Designing a minibinder against a Listeria DUF4352 protein

The site on this DUF4352 domain-containing protein from Listeria poses a mixed chemical problem: acidic and basic side chains lie beside greasy isoleucines and prolines. A binder must cover the nonpolar surface without burying charges unpaired.

Target sequence: MASVSLLVGCSQASTEKQESKKETTKYEKPEVAKYEKQDANNFFLNVEKVESAKSKGDKTKVIVTMSMKNNSSETQDIGAIDFEMKAGDKTYDVDPNSIAFGQPVKAGETLKGDVTFVVPDSVKEAKVMYKPQKESLAEWTIKIQ

Starting binder, 66 residues: LLERPLKLFKNVDYRNEKFAKALIEFIEGLVDEGKTKEEIKEIVKKEFKYQDPKLLDDFVDEYFAN

The two are predicted to dock like this:
């Protein structure tokens, strides 16, 4: 009867099923070092990926995968709340559901996670800003969709 | 609606104002889903593990005190 617990590892093999998604080869271009790395506030900041998905109403959820390395000798806080998005004259705060992403980052360590925004479907280009204060310290122009 | 919960922070700075605003919107979404105050406290503490759980409980209490 203990043999049933040995099958729990089968869930790891499920990652092989994702091969069928390779039909979306057009998406490969966004991963070619298109997002400039930036140094700000003793963080080395990198946008690794930008994705979008339909949200409720006429809205688009924009998912920005960030890598944030603490280049200081001290533990520093960083998270989704430190980012904003600007499109035209409008500024968007992070999606409330993403504010849980954030924590202290020890010296020399990297935090990776998603920063999410919900914007009107009409927004096709925007600027992601690292903005732990009123002045933007780093920015990335992104395409949505 | 923002003023009372914001007083729970030691410092009222740009970052804490943004967090308080976002947390209010998060709670409002849970209310719209029909969650009770006690369910919201548990959800918020589970989601925001790096925040002081006492602060989160007091924040929710202050939200519903309006």
């Amino acid at each position: 009867m203990a043999s049933v617990s040995l099958l729990v590892g089968c869930s790891q093999a499920s990652t092989e099923k994702q091969e069928s998604k390779k039909e979306t080869t057009k998406y490969e271009k966004p991963e070619v070092a298109k997002y400039e790395k930036q140094d700000a506030n003793n963080f080395f900041l990198n946008v690794e990926k930008v994705e979008s998905a339909k949200s409720k109403g006429d809205k688009t959820k924009v998912i920005v995968t960030m890598s944030m390395k603490n280049n200081s000798s001290e533990t520093q806080d960083i998270g989704a709340i430190d980012f904003e998005m600007k499109a035209g004259d409008k500024t968007y705060d992070v999606d409330p559901n993403s504010i849980a992403f954030g924590q202290p980052v020890k010296a020399g360590e990297t935090l990776k996670g998603d920063v999410t925004f919900v914007v009107p479907d009409s927004v096709k280009e925007a600027k992601v800003m690292y903005k732990p204060q009123k002045e933007s310290l780093a920015e990335w122009t992104i395409k949505i969709q | 609606l923002l003023e009372r919960p914001l007083k729970l922070f030691k410092n009222v700075d740009y970052r804490n104002e943004k967090f308080a605003k976002a947390l209010i919107e998060f709670i409002e979404g849970l209310v719209d889903e029909g969650k009770t105050k006690e369910e919201i406290k548990e959800i918020v503490k589970k989601e925001f593990k790096y925040q002081d759980p006492k602060l989160l409980d007091d924040f929710v209490d202050e939200y519903f005190a309006n």

All structures and binding effects here are computed, not measured. Each step edits the template, meaning the best design so far, and is compared with it. Residues numbered up to 66 are the binder's, and all higher numbers are the target's. The binder initially meets the site with its second helix, including positions 14 to 26, and a loop carrying positions 48 to 50.

Step 1. Would Phe19His, Phe26Lys and Phe48Leu tighten or loosen the predicted grip on the target? Result: Loosen it. His19 moves from Ile99 to Ile81, Leu48 keeps Ile99 but loses Ala100, and Lys26 hydrogen-bonds to Asn97. Removing three phenylalanines may cost too much nonpolar contact.

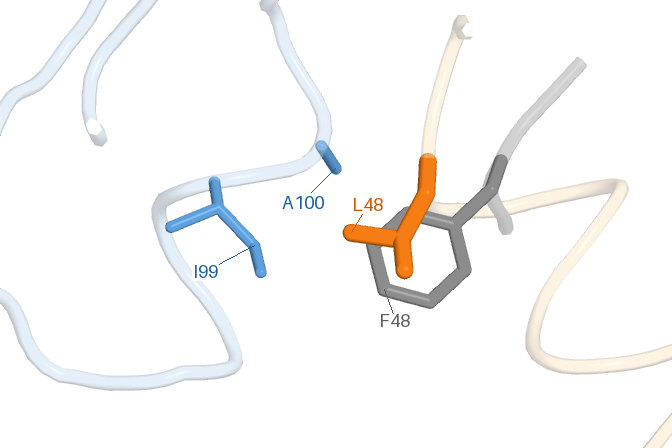
Phe48Leu beside Ile99 and Ala100, with the old side chain gray, the new one orange and target residues blue. These views use one predicted model apiece and draw its polar contacts as dashes; the text follows the consensus of the predictions, so the two can differ.

Step 2. How would Tyr14Trp, Glu25Asp and Phe26Trp change modelled engagement with the target? Result: They weaken it greatly, leaving no reliable pose. Tryptophan lacks the hydroxyl with which Tyr14 can hydrogen-bond to Glu84 and Lys131, though the changes near Pro96 could also contribute.

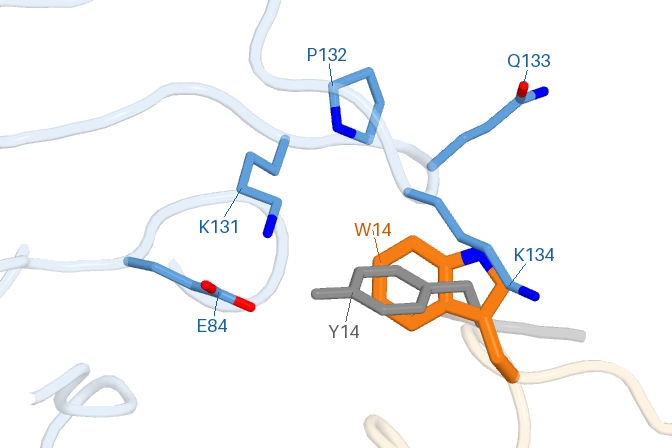
Tyr14Trp with target Glu84 and Lys131 to Lys134.

Step 3. Is the Phe26Lys variant a stronger predicted binder than the template? Result: No, about equivalent, and the template stays. Packing against Pro96 and Asn97 gives way to a hydrogen bond with Asn97, apparently an even trade.

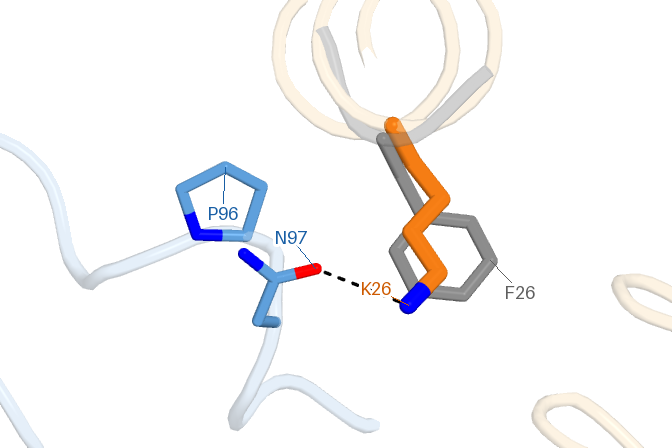
Phe26Lys with target Pro96 and Asn97.

Step 4. Would Tyr14Thr with Phe19Tyr tighten or loosen the modelled grip? Result: Loosen it. Thr14 only grazes Gln133 and Lys134, and seems too short to bond with Glu84 and Lys131. Tyr19 also shifts from Ile99 to Ile81, so either edit may matter.

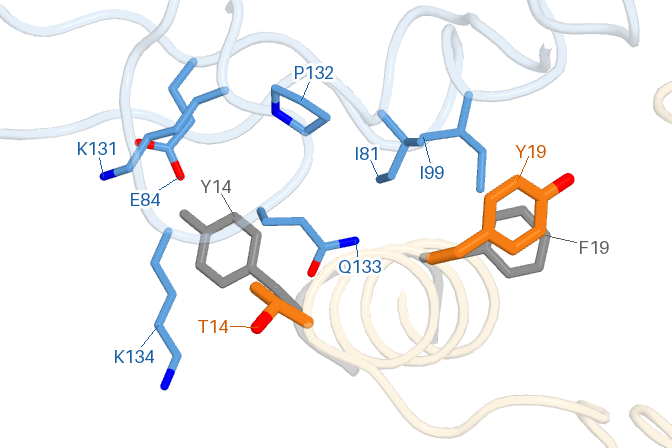
Tyr14Thr and Phe19Tyr with target Ile81, Glu84, Ile99 and Lys131 to Lys134.

Step 5. How would Ala22Asp, Phe48Asn and Tyr50His change predicted engagement? Result: They weaken it sharply, and no trustworthy pose emerges. Asp22 brings a charge where alanine touches Ile99, which is plausibly costly, while both loop edits shrink side chains that lie against the target.

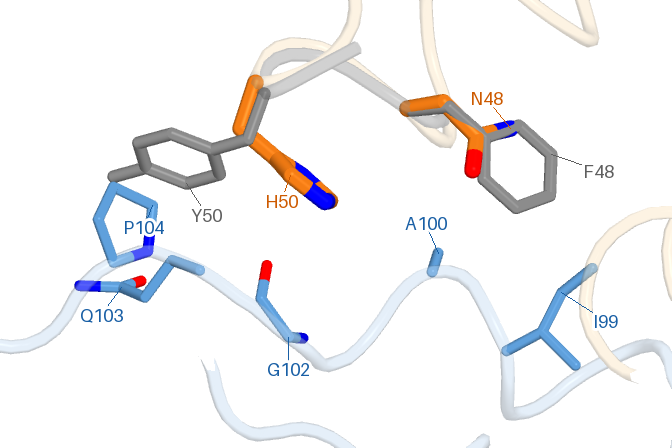
Phe48Asn and Tyr50His, laid onto the template's pose, near target Ile99, Ala100, Gln103 and Pro104.

Step 6. Is the Phe48His variant expected to bind more strongly? Result: Yes, and it becomes the template. The loop residue leaves Ile99 and Ala100 for Phe101, which Ala22 now touches too, and Arg15 gains a salt bridge to Asp77. The smaller, more polar ring may let the binder settle differently.

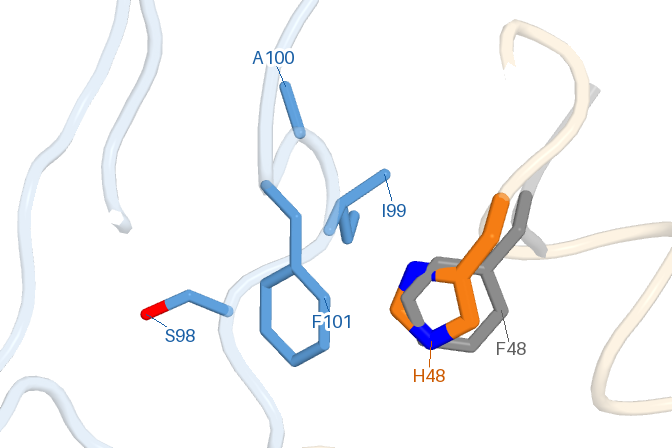
Phe48His with target Ser98, Ile99, Ala100 and Phe101.

Step 7. Would Phe19Ala, Glu25Tyr and Tyr50Glu tighten or loosen the computed grip? Result: Loosen it greatly, and the pose shifts. Ala19 and Tyr25 still meet Phe101 and Pro96, respectively, but Glu50 only brushes Gln103, where tyrosine covers both Gln103 and Pro104. Losing two rings probably outweighs adding one.

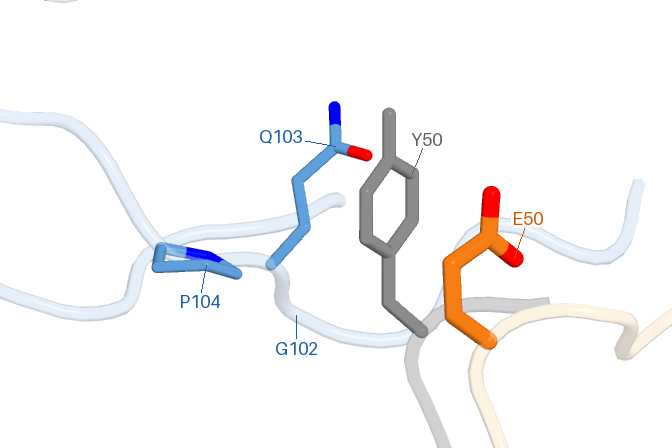
Tyr50Glu with target Gly102, Gln103 and Pro104.

Step 8. How would Arg15Ala change modelled engagement? Result: It weakens it drastically, with no dependable pose. Arginine forms salt bridges with Asp77 and Asp82 and rests against Ile81. Alanine has neither the charge nor the reach, which suggests that this arginine anchors the helix.

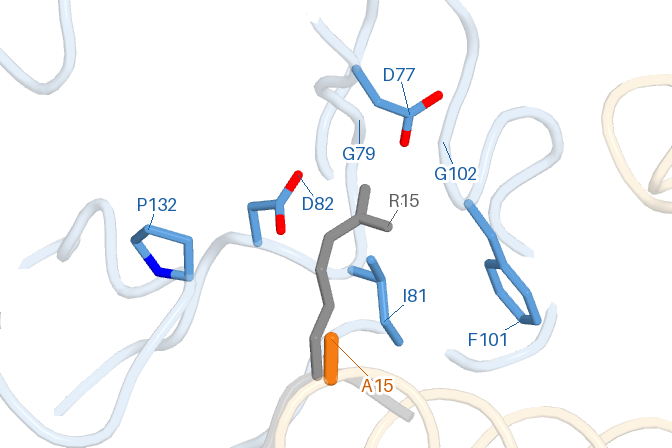
Arg15Ala, laid onto the template's pose, near target Asp77, Ile81 and Asp82.

Step 9. Is the variant with Ala22Leu and Glu25Ala a stronger predicted binder? Result: Yes, and both edits carry forward. Ala22 touches only Phe101, whereas leucine also reaches Asp93, Val94 and Pro96, apparently filling spare room. Ala25 keeps the Pro96 contact without a charge, and Lys18 swaps a backbone hydrogen bond from Lys131 to Phe83. The credit cannot be divided.

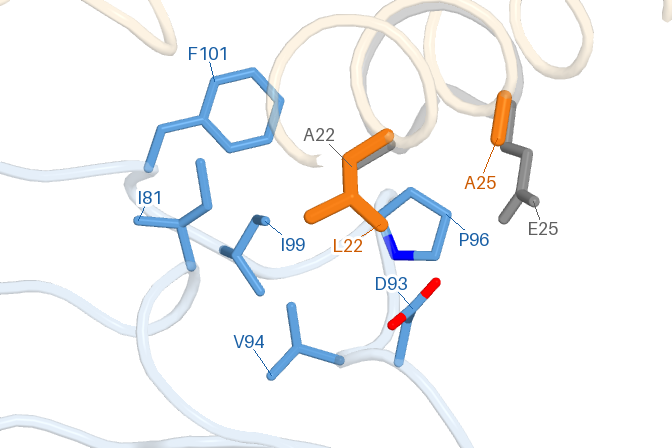
Ala22Leu and Glu25Ala with target Asp93, Val94, Pro96 and Phe101.

Step 10. Would Arg15Tyr, Leu22Phe and Tyr50Ser tighten or loosen the predicted grip? Result: Loosen it severely, and the placement becomes uncertain. Tyr15 cannot form salt bridges with the aspartates, Phe22 may crowd the space leucine fills, and Ser50 offers little surface to Gln103 and Pro104.

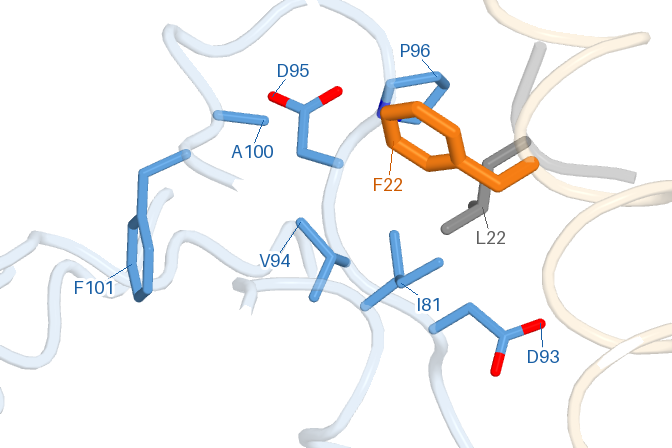
Leu22Phe with target Ile81, Asp93, Val94, Pro96 and Phe101.

Step 11. How would Phe26Lys, Lys49Pro and Glu62Val change computed engagement? Result: They strengthen it, and all three join the template. Lys26 hydrogen-bonds to Asn97 and lies along Pro96, where phenylalanine meets only Asn97. Tyr14 and Arg15 gain Pro132, and Leu22 trades Phe101 for Ile99. Positions 49 and 62 (in the fourth helix) make no lasting target contact before or after, and Phe26Lys alone is neutral in step 3, so the source of the gain is unclear.

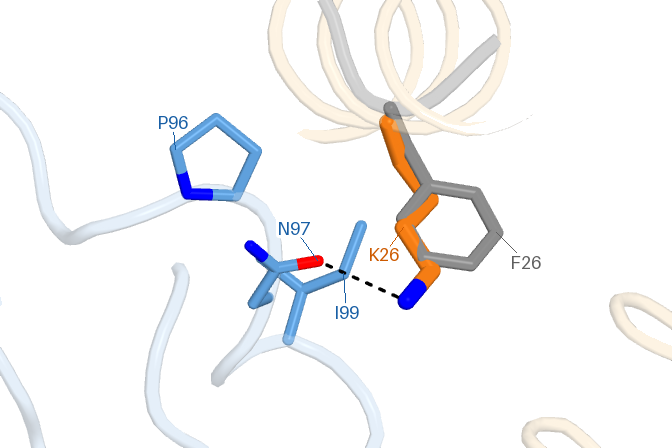
Phe26Lys with target Pro96, Asn97 and Ile99.

Step 12. Is the variant with Ala25Thr and Tyr50Gln predicted to bind more strongly? Result: No, far weaker. Both positions keep their partners, Pro96 for 25 and Gln103 and Pro104 for 50, so local contacts explain little. Elsewhere, Arg15 loses its bridge to Asp77 and Leu22 loses Ile81 and Val94, suggesting a poorer overall fit.

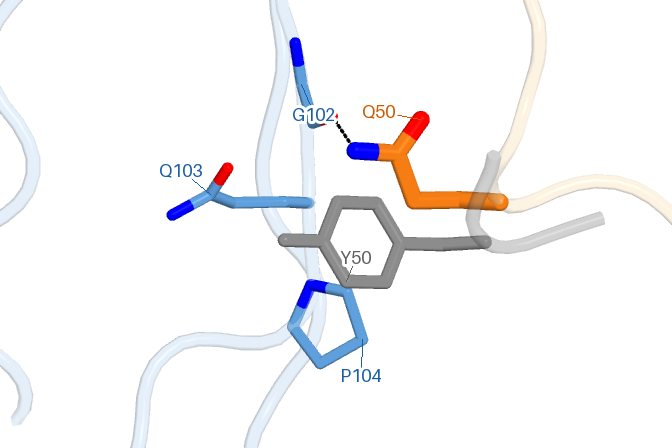
Tyr50Gln with target Gly102, Gln103 and Pro104.

Step 13. Would Tyr14Thr alone tighten or loosen the modelled grip? Result: Loosen it. The hydrogen bonds to Glu84 and Lys131 vanish, and packing along Pro132 to Lys134 shrinks to Gln133 alone. A hydroxyl seems insufficient without the ring that positions it.

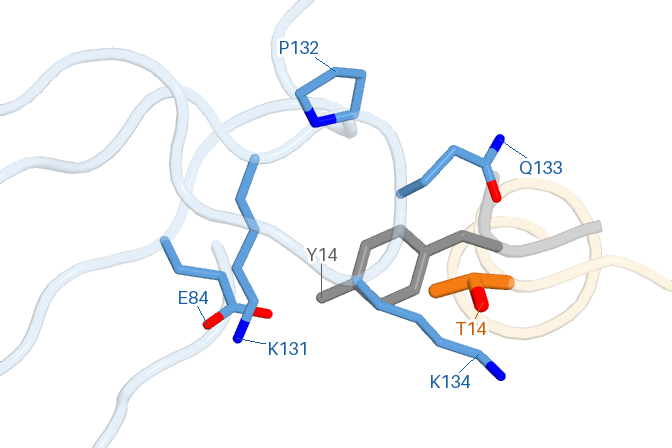
Tyr14Thr with target Glu84 and Lys131 to Lys134.

Step 14. How would Arg15His, Phe19Leu and Lys21Arg change predicted engagement? Result: They weaken it greatly. Leu19 keeps Ile81 and Arg21 keeps the salt bridge to Asp93, but His15 touches only Ile81. Being short and mostly neutral, it makes neither aspartate bridge, the likeliest cause.

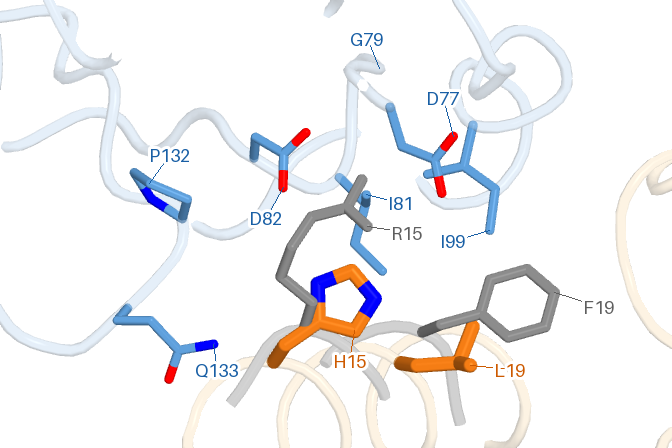
Arg15His and Phe19Leu with target Asp77, Ile81, Asp82, Ile99 and Pro132.

Step 15. Is the Lys18Tyr variant a stronger predicted binder? Result: No, far weaker, with no credible pose. Lysine pairs with Glu84, hydrogen-bonds to the backbone of Ile81 and Phe83, and lays its chain against Ile81. A rigid, neutral ring probably cannot serve this cluster of oxygen atoms.

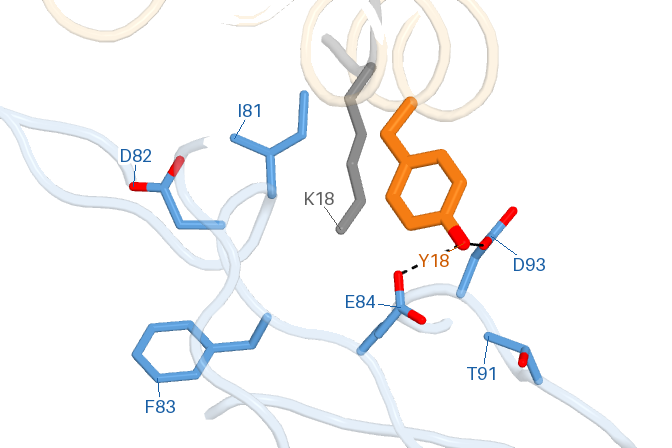
Lys18Tyr with target Ile81 to Glu84 and Asp93.

Step 16. Would Leu22Ala, Lys26Phe and Glu42Lys tighten or loosen the computed grip? Result: Loosen it. Ala22 touches only Phe101, giving up leucine's contacts with Ile81, Asp93, Val94 and Ile99, and Phe26 cannot hydrogen-bond to Asn97. Position 42, in the third helix, makes no persistent contact either way. The lost leucine packing is the likeliest explanation.

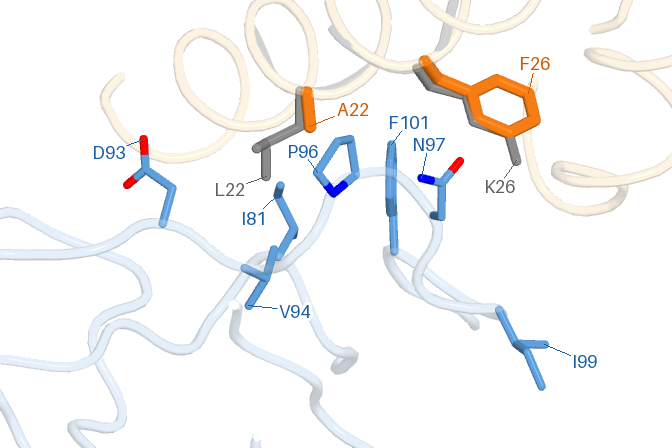
Leu22Ala and Lys26Phe with target Ile81, Asp93, Val94, Pro96, Asn97, Ile99 and Phe101.

Step 17. How would Tyr14Lys change modelled engagement? Result: It weakens it. Lysine could in principle pair with Glu84, yet it only skims Gln133, and both of tyrosine's hydrogen bonds go. As with threonine, the missing ring and its well-placed hydroxyl probably account for the loss.

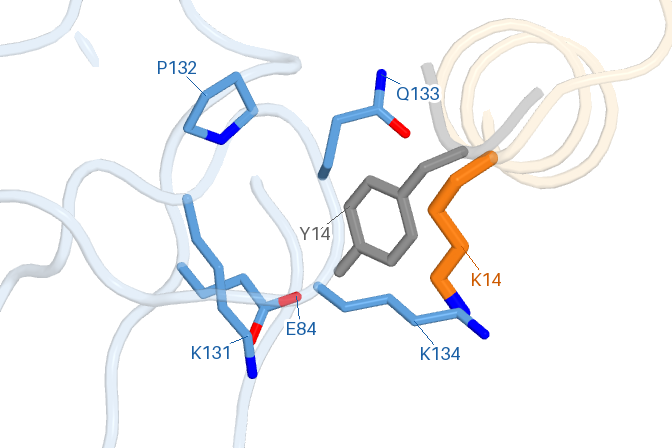
Tyr14Lys with target Glu84 and Lys131 to Lys134.

Step 18. Is the Lys21Arg variant expected to bind more strongly? Result: No, about equivalent, so the template stays. Either side chain forms the salt bridge to Asp93. This suggests that the loss in step 14 comes from its other edits.

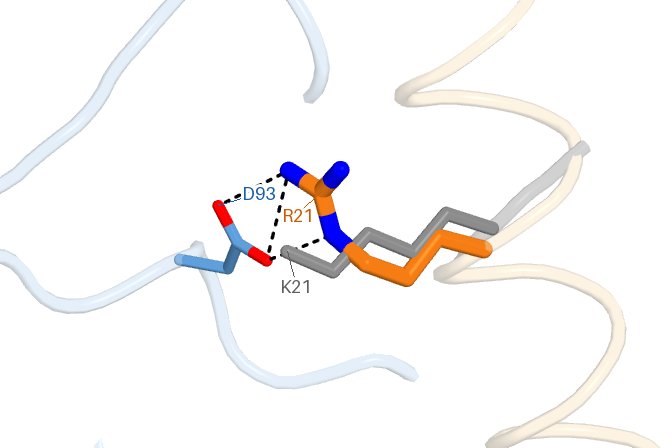
Lys21Arg with target Asp93.

The best design overall is the template from step 11, carrying Ala22Leu, Glu25Ala, Phe26Lys, Phe48His, Lys49Pro and Glu62Val. It is predicted to bind far better than the start, with a confidently modelled interface.

Final binder: LLERPLKLFKNVDYRNEKFAKLLIAKIEGLVDEGKTKEEIKEIVKKEHPYQDPKLLDDFVDVYFAN

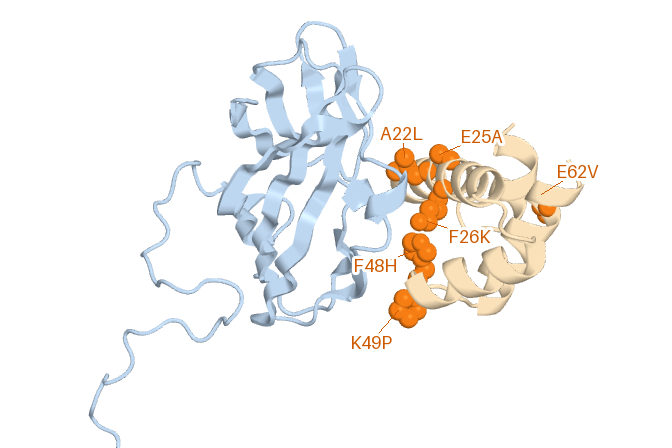
The final complex, with the target pale blue, the binder pale orange and side chains that differ from the start as orange spheres.

What does this target want from a binder? The predictions favor long, positive side chains along one helix: Arg15 for Asp77 and Asp82, Lys18 for Glu84 and the nearby backbone, and lysine or arginine at 21 for Asp93. Beside them, Tyr14 supplies hydrogen bonds to Glu84 and Lys131 and a ring against Pro132 to Lys134.

For the nonpolar patch around Ile81, Val94, Pro96 and Ile99, they favor Leu22, supported by Phe19, Leu23 and a small Ala25, though none of these is tested alone. Position 26 accepts phenylalanine or lysine. In the loop, histidine is preferred to phenylalanine at 48, and Tyr50 covers Gln103 and Pro104.

The clearest things to avoid are removing the positive charge at 15 or 18 and replacing Tyr14 with threonine or lysine. Variants with aspartate or phenylalanine at 22, or without Tyr50, are also predicted to bind much more weakly, but always alongside other edits.